Designing a minibinder against a Sesamum disease resistance protein

A cysteine, the only one in the site, sits in the loop just past a short strand of the target. On the other side of that strand, another loop leads back to a small helix. The target is a disease resistance protein from Sesamum, possibly a single domain of it, and the binder has 71 residues.

Target sequence: MEKSPLPALASLPNLAELQLVDCYIGEELIFEAYSFKKLKNLVIEEFSQLHTIVIQGGAMPELKEMSLGKCPELRMFPRGIHNLAKVEKLSVYDMGKEFVARIRRNGEDQVMVGRIPVVHFQ

Starting binder: GRTLSLEEMLEEIQRLAKQGYTIILKIEPEEEEEEEEEERRRYHVKVILEEDGRITIFRLDAKAFRKKKKQ

A model of the two together, with the target as the first chain:
Amino acid sequence: MEKSPLPALASLPNLAELQLVDCYIGEELIFEAYSFKKLKNLVIEEFSQLHTIVIQGGAMPELKEMSLGKCPELRMFPRGIHNLAKVEKLSVYDMGKEFVARIRRNGEDQVMVGRIPVVHFQ
Amino acid sequence: GRTLSLEEMLEEIQRLAKQGYTIILKIEPEEEEEEEEEERRRYHVKVILEEDGRITIFRLDAKAFRKKKKQ
């Protein structure tokens, strides 16, 4: 879909898990402030055009796990990933070489995710 | 499963949420069986009603999203 699916879903009261697979052709996903209040698990997979994820303050306050995979144009961690106060596990898989190289080359992105207890790269 | 518009799907999910169900939502494209069916590509939506273990699946018609776009 051309439009982000997130605004329509953002206020659902009991949404605990959201998996989005190859369903968005836009370049940017924005998790609005104070949205997705009960979300515990998020998967974003196979978004071929996505290059920016923004997490505004207070979004996904209960999120425990996040998975990002198969997004070849995504070159950095989500902006505002530090706003995810309760994330215990971040999985990143099948990403583009620039994403991986950026993490391995310097600590800037590593510092941003270093507060997360478990981070997997594949 | 029945095919719903995006609006109908959201209304049904909100109805289930108001009943106290925990919602697990997956949106993914359906596999295409034939290339001539580009206008009929669908997404399916899985809604898991965790408290009683039932899975409710909706199909979302992708025609509204993909085929009104330019070539």

All structures and outcomes here are computed rather than measured, so real binding may differ. Each mutant is built on the working design, the best so far, and compared with it. Changes are always in the binder, and target residues are identified as such.

1. Problem: I27, on the binder's second strand, makes backbone hydrogen bonds with the target's Q19 and V21 and rests against its L20 and C23. What does I27E do? Solution: The modelled interface deteriorates sharply, and no reliable bound arrangement emerges. Glutamate keeps the same backbone groups, so the likely trouble is a charge placed against nonpolar side chains, where it must shed water.

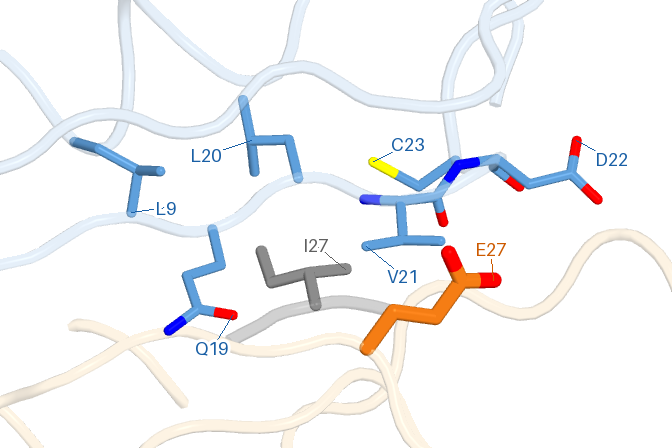
I27E, overlaid on the earlier pose near the target's L20 and C23, with the old side chain gray, the new one orange and target residues blue. In every panel, a dashed line is a polar contact in that particular model; the description keeps to bonds found in a majority of the models.

2. Problem: Two binder loop residues change in G20A and R41H. G20 grazes the target's N14, while R41 forms a salt bridge with its D22. How does the pair fare? Solution: It comes out far behind in the prediction, with its placement uncertain. Alanine may strain a turn suited to glycine, and the shorter, mostly neutral histidine is a poor substitute in a salt bridge. Either could be responsible.

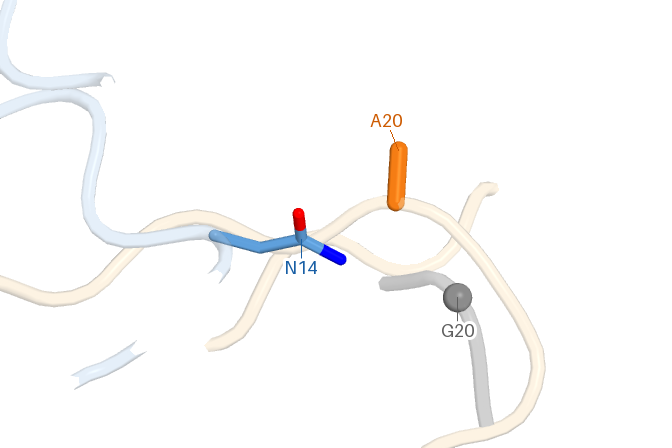
G20A, overlaid on the earlier pose beside the target's N14.

3. Problem: L25, on the second strand, nestles among the target's L9, L15 and L18, its backbone bonded to the target's E17 and Q19. What follows from L25T? Solution: The calculation strongly disfavors it and cannot dock it confidently. Threonine suits strands, but it is probably too short and polar for this cluster of leucines.

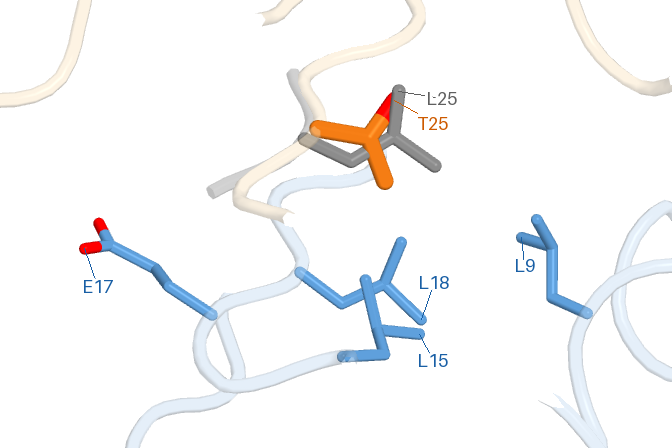
L25T with the target's L9, L15, E17 and L18.

4. Problem: At the end of that strand, E28 lies against the target's V21, and P29 against its D22. What about E28Y with P29E? Solution: The mutant scores below the working design and has no dependable pose. Replacing proline may loosen the strand's end while bringing a negative charge near the target's D22, though the bulky tyrosine could also contribute.

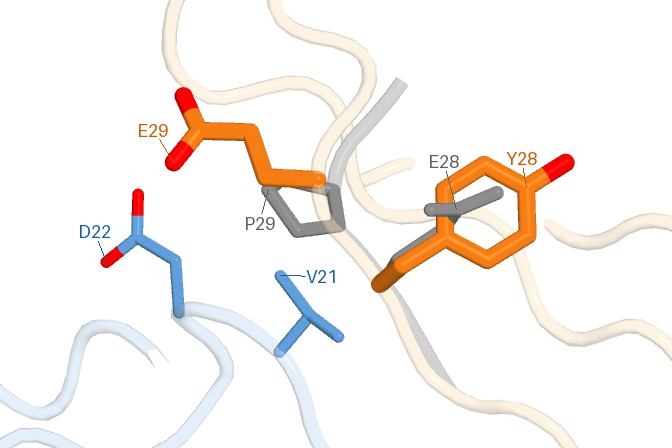
E28Y and P29E near the target's V21 and D22.

5. Problem: K26 leans on the target's Q19, and Y43, on the binder's third strand, touches the target's C23. Where do K26I and Y43E lead? Solution: They come out behind in the prediction, which leaves the binding mode unresolved. Glutamate may sit badly near the target's cysteine and acidic D22, but the loss of lysine's long, charged side chain cannot be judged separately.

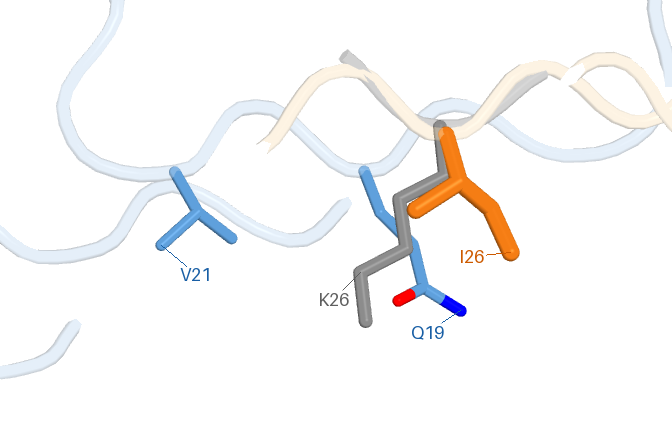
K26I beside the target's Q19 and V21.

6. Problem: L25 meets the target's L9, L15 and L18, and F65, in a binder loop, touches the target's M1. What happens with L25Q and F65L? Solution: The modelled interface deteriorates badly, without a trustworthy pose. Glutamine is longer than threonine but also polar, so both results at position 25 suggest a need for hydrophobic contact. The part played by F65L is unknown.

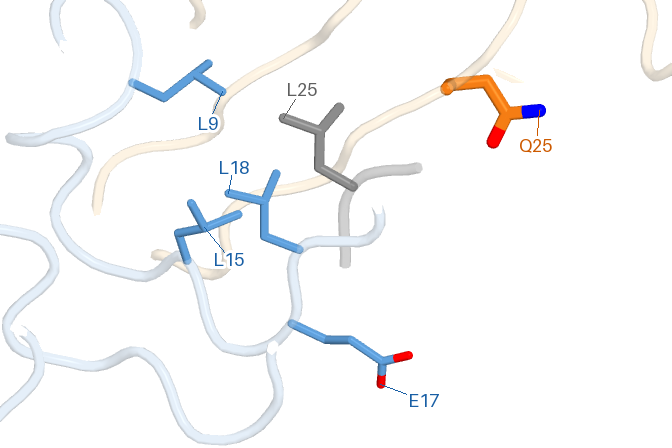
L25Q, overlaid on the earlier pose among the target's L9, L15, E17 and L18.

7. Problem: L10, in the binder's first helix, contacts the target's A8, and P29 contacts its D22. How do L10T and P29V compare? Solution: The pair is disfavored by the calculation, and its position on the target is unclear. Threonine offers less nonpolar surface than leucine, and valine lacks proline's backbone restraint. Either loss might matter.

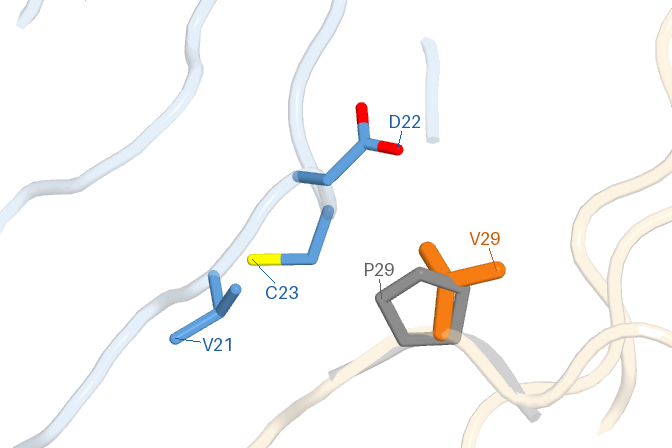
P29V near the target's V21, D22 and C23.

8. Problem: I24, on the second strand, lies against the target's E17. What is the effect of I24R? Solution: The modelled interface improves greatly, and this becomes the working design. Arginine keeps the contact and adds a salt bridge to the target's E17. Elsewhere, Y43 now touches the target's M1 and hydrogen-bonds to its backbone. Neighboring side chains on a strand point opposite ways, which probably explains why position 24 welcomes a complementary charge while 25 faces leucines.

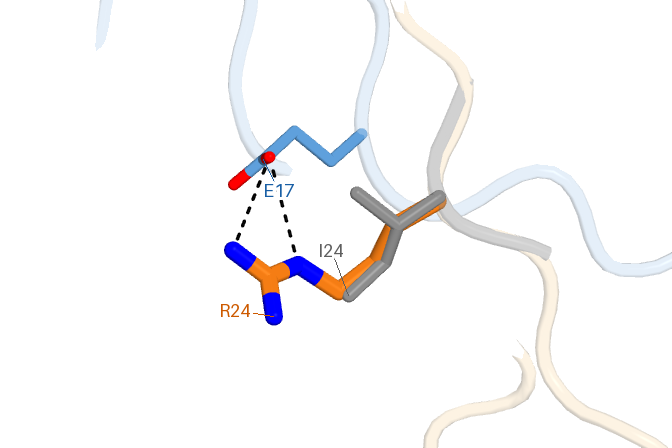
I24R beside the target's E17.

9. Problem: T22, early in the second strand, only brushes the target's N14 and A16. What does T22E bring? Solution: It scores far below the working design. Glutamate settles against the target's A16, but Y43 loses both its packing and its hydrogen bond with the target's M1. Threonine may support the strand better, although the contacts do not explain that distant loss.

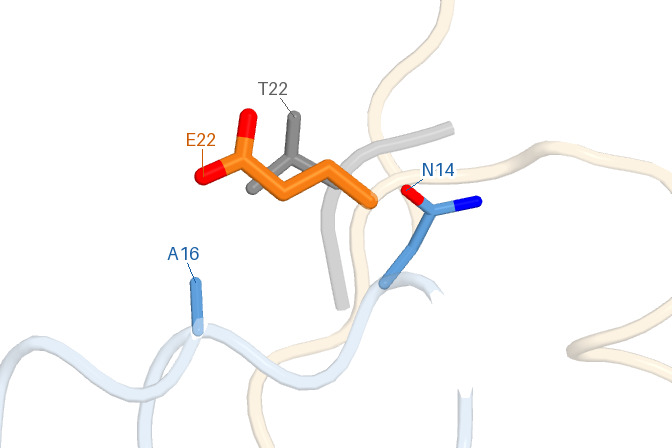
T22E next to the target's N14 and A16.

10. Problem: A64, in a binder loop, has no consistent contact with the target. How does the larger side chain of A64I fare? Solution: It comes out far behind in the prediction. I64 and L6 reach the target's M1, and the first helix gains contacts with the target's A8 and L9. However, R24 loses its salt bridge, L25 leaves the target's L15, and Y43 loses its hydrogen bond. The added bulk seems to shift the binder, trading central contacts for peripheral ones.

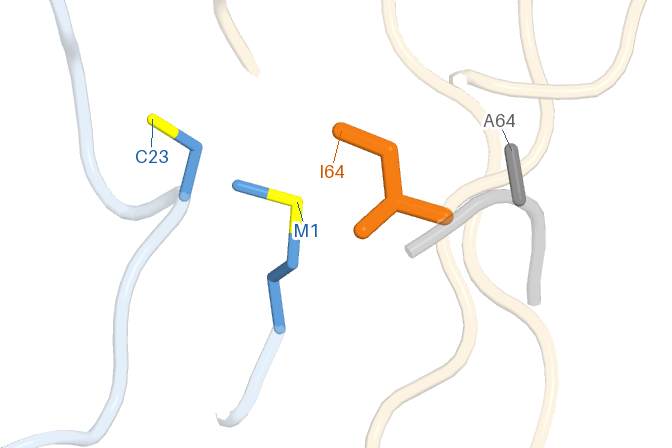
A64I near the target's M1 and C23, with the old binder overlaid on the new pose.

11. Problem: T22 lightly touches the target's N14 and A16, while I48, on the third strand, has no regular target partner. What if T22E is combined with I48T? Solution: The calculation disfavors the combination. E22 again meets the target's A16, T48 stays clear, and A64 picks up the target's E2. The salt bridges from R24 and R41 disappear, as does the contact between L25 and the target's L15. Those losses plausibly outweigh the gains.

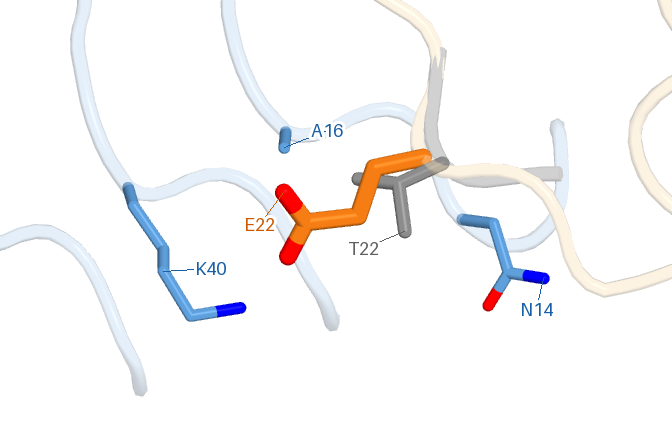
T22E with the target's N14, A16 and K40.

12. Problem: L6, in the first helix, skims the target's A8. Y43 contacts the target's M1 and C23 and hydrogen-bonds to the backbone of that methionine. What do L6F and Y43M do? Solution: The modelled interface deteriorates. F6 presses on the target's A8, but M43 retains only the cysteine contact, and R41 loses its salt bridge. Methionine has no hydroxyl to offer the target's backbone, which may be part of the cost.

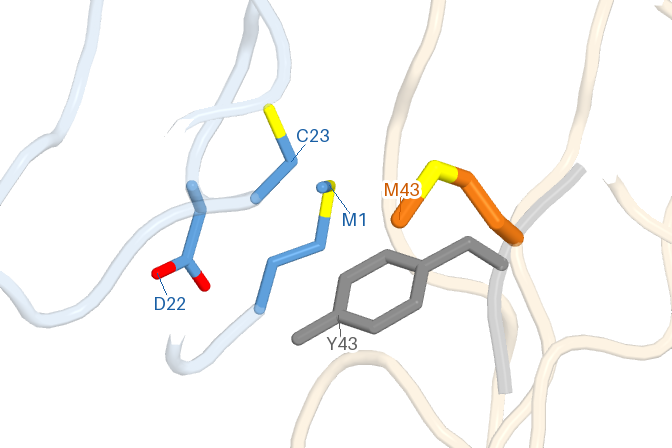
Y43M near the target's M1, D22 and C23.

13. Problem: In the first helix, I13 rests on the target's L12, while R15 makes no lasting target contact. What comes of I13L with R15N? Solution: The mutant comes out ahead in the prediction, and both changes are carried forward. L13 keeps the same partner, and N15 remains free. Q14 gains a hydrogen bond to the target's S11, and R41 gains one to the backbone of its D22. Leucine generally suits helices better than isoleucine and may help seat this one, but neither change is tested alone.

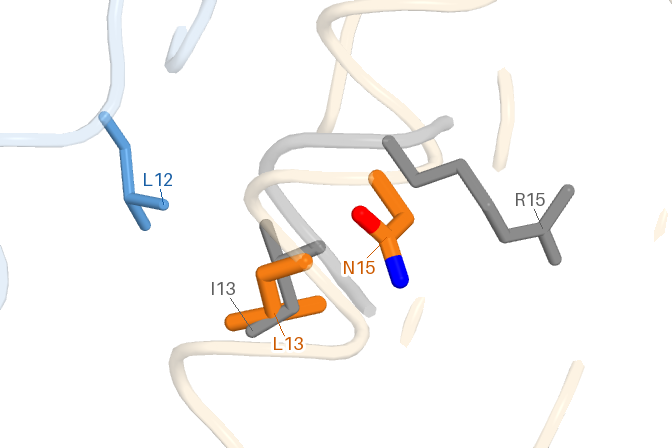
I13L and R15N, with the target's L12.

14. Problem: L13 contacts the target's L12, and Y43 touches the target's C23 while bonding to the backbone of its M1. How do L13K and Y43R perform? Solution: They score far below the working design. Neither new side chain holds a target contact, and R41 loses both links to the target's D22, although L6 and L10 gain contacts around the target's helix. Charged groups probably fit poorly on these largely nonpolar surfaces.

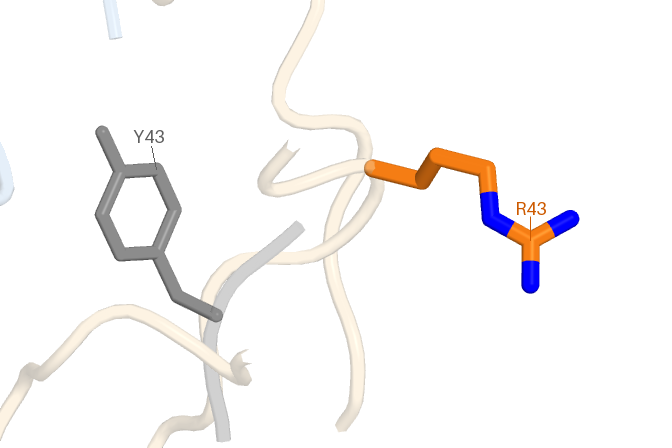
Y43R, with the old binder overlaid on the new pose and no target residue near enough to draw.

15. Problem: E28 lies on the target's V21, and R41 holds the target's D22 through a salt bridge and a backbone hydrogen bond. What about E28D with R41Y? Solution: The pair is heavily disfavored by the calculation. D28 keeps its contact and Y21 gains a backbone hydrogen bond with the target's N14, but Y41 finds no stable partner. Losing arginine's charge is a plausible cause, though aspartate's weaker preference for strands could also count.

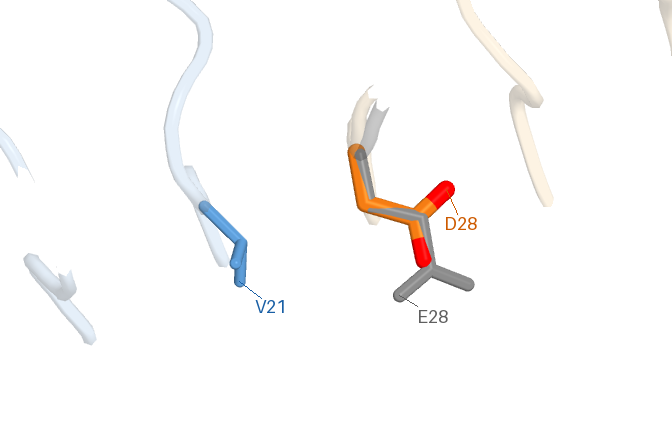
E28D beside the target's V21.

16. Problem: L10 touches the target's A8, while I27 pairs with the target's strand and covers its L20 and C23. What results from L10I with I27G? Solution: The modelled interface deteriorates severely, and no convincing pose remains. Glycine removes the side chain and makes the strand more flexible. Together with I27E, this suggests that position 27 needs nonpolar bulk, though this mutant cannot separate the two changes.

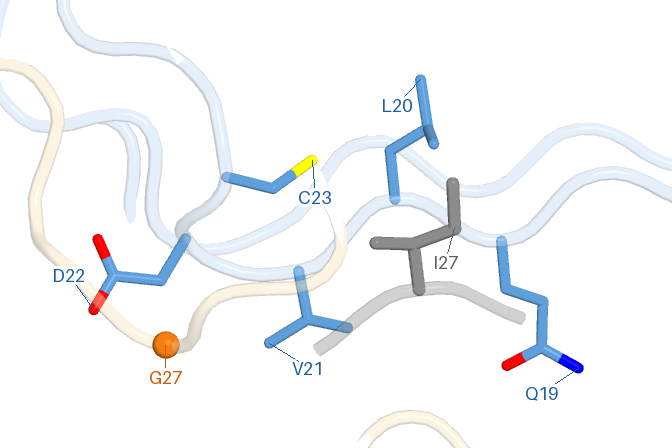
I27G, overlaid on the earlier pose along the target's Q19 to C23.

17. Problem: L10 rests on the target's A8, and F65 now just grazes the target's E2. How does L10I fare alongside F65P? Solution: The mutant scores above the working design and replaces it. I10 contacts the target's A8, L9 and L12, while P65 stays off the target and R41 loses its backbone hydrogen bond. Broader hydrophobic packing may explain the gain, as may a stiffer loop. The result also points to glycine as the main difficulty in the previous mutant.

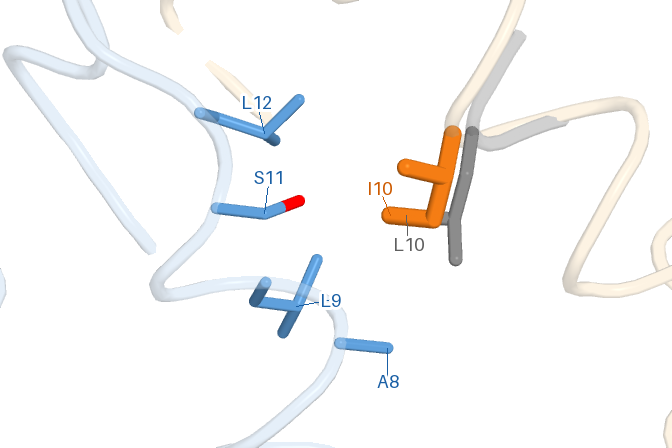
L10I among the target's A8, L9, S11 and L12.

18. Problem: M9, in the first helix, makes only glancing contact with the target's L9, as does the binder's loop residue E50 with the target's A16. What do M9W and E50Q achieve? Solution: They come out far behind in the prediction. Neither engages the target, L25 loses the target's L15, and A62 loses the target's M1. Tryptophan might disturb the binder's own packing, but the contacts leave the cause open.

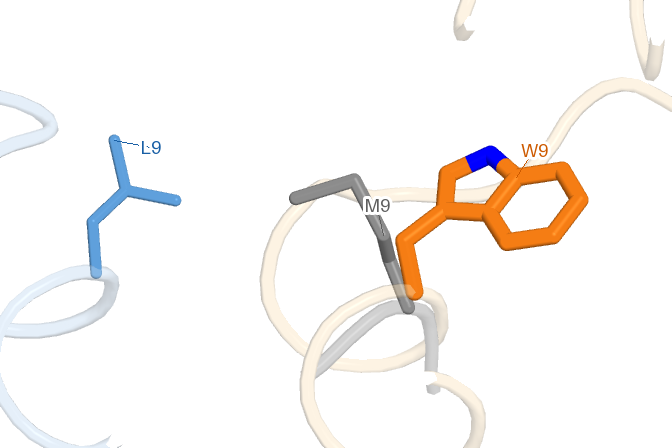
M9W near the target's L9.

19. Problem: L6 now sits against the target's A8, while A64 has no steady partner. What happens when L6F joins A64I? Solution: The calculation disfavors the mutant. F6 spreads across the target's M1, P5 and A8, I64 reaches its M1, and Q14 and Y43 add contacts. Yet R24 loses its salt bridge, I10 leaves the target's L12, and I27 leaves its C23. As with A64I alone, bulk at the edge appears to unsettle the center.

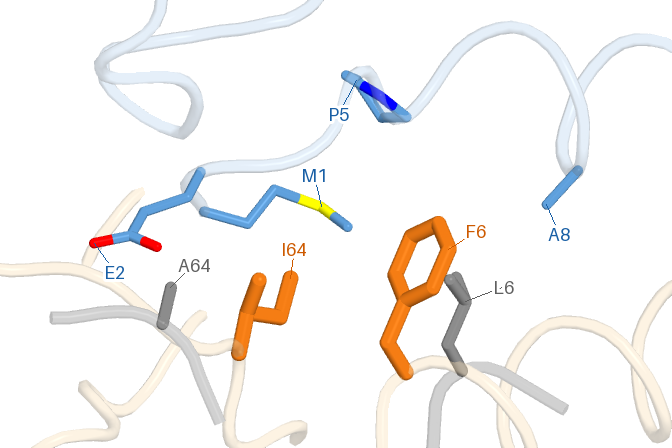
L6F and A64I with the target's M1, E2, P5 and A8.

The best design overall is mutant 17, carrying L10I, I13L, R15N, I24R and F65P. It comes out far ahead of the start in the prediction, with a confidently modelled interface.

Final binder: GRTLSLEEMIEELQNLAKQGYTIRLKIEPEEEEEEEEEERRRYHVKVILEEDGRITIFRLDAKAPRKKKKQ

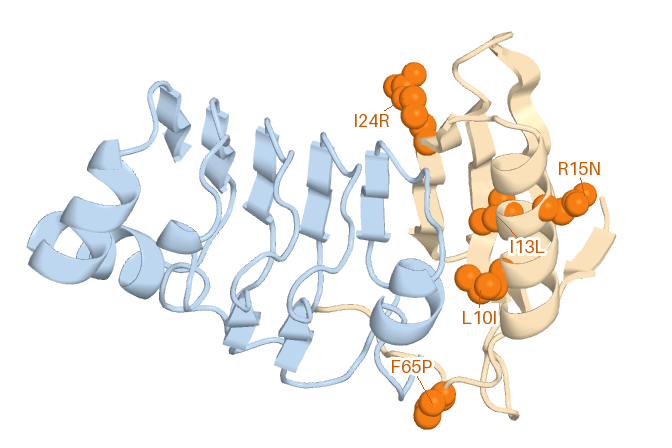
The final complex, with the target pale blue, the binder pale orange and side chains that differ from the start as orange spheres.

The predictions favor a binder strand paired with the target's backbone from N14 to V21. On one face, that strand needs hydrophobic side chains: L25 against the target's L15 and L18, and I27 against its L20 and C23. On the other, arginine at 24 meets the target's E17, the only gain traced to a single change. Beside the strand, aliphatic residues at binder positions 10 and 13 cover the target's A8, L9 and L12, and Q14 bonds to its S11. Y43 bridges the target's M1 and C23. The evidence for keeping Y43, P29 and R41 comes only from paired changes, and R41's salt bridge is not among the final contacts.

The calculations argue against polar or charged side chains at binder positions 25 and 27, glycine at 27, glutamate at 22 and added bulk at 64. They favor keeping the strand's hydrophobic packing and its salt bridge to the target's E17 over collecting extra contacts at the rim.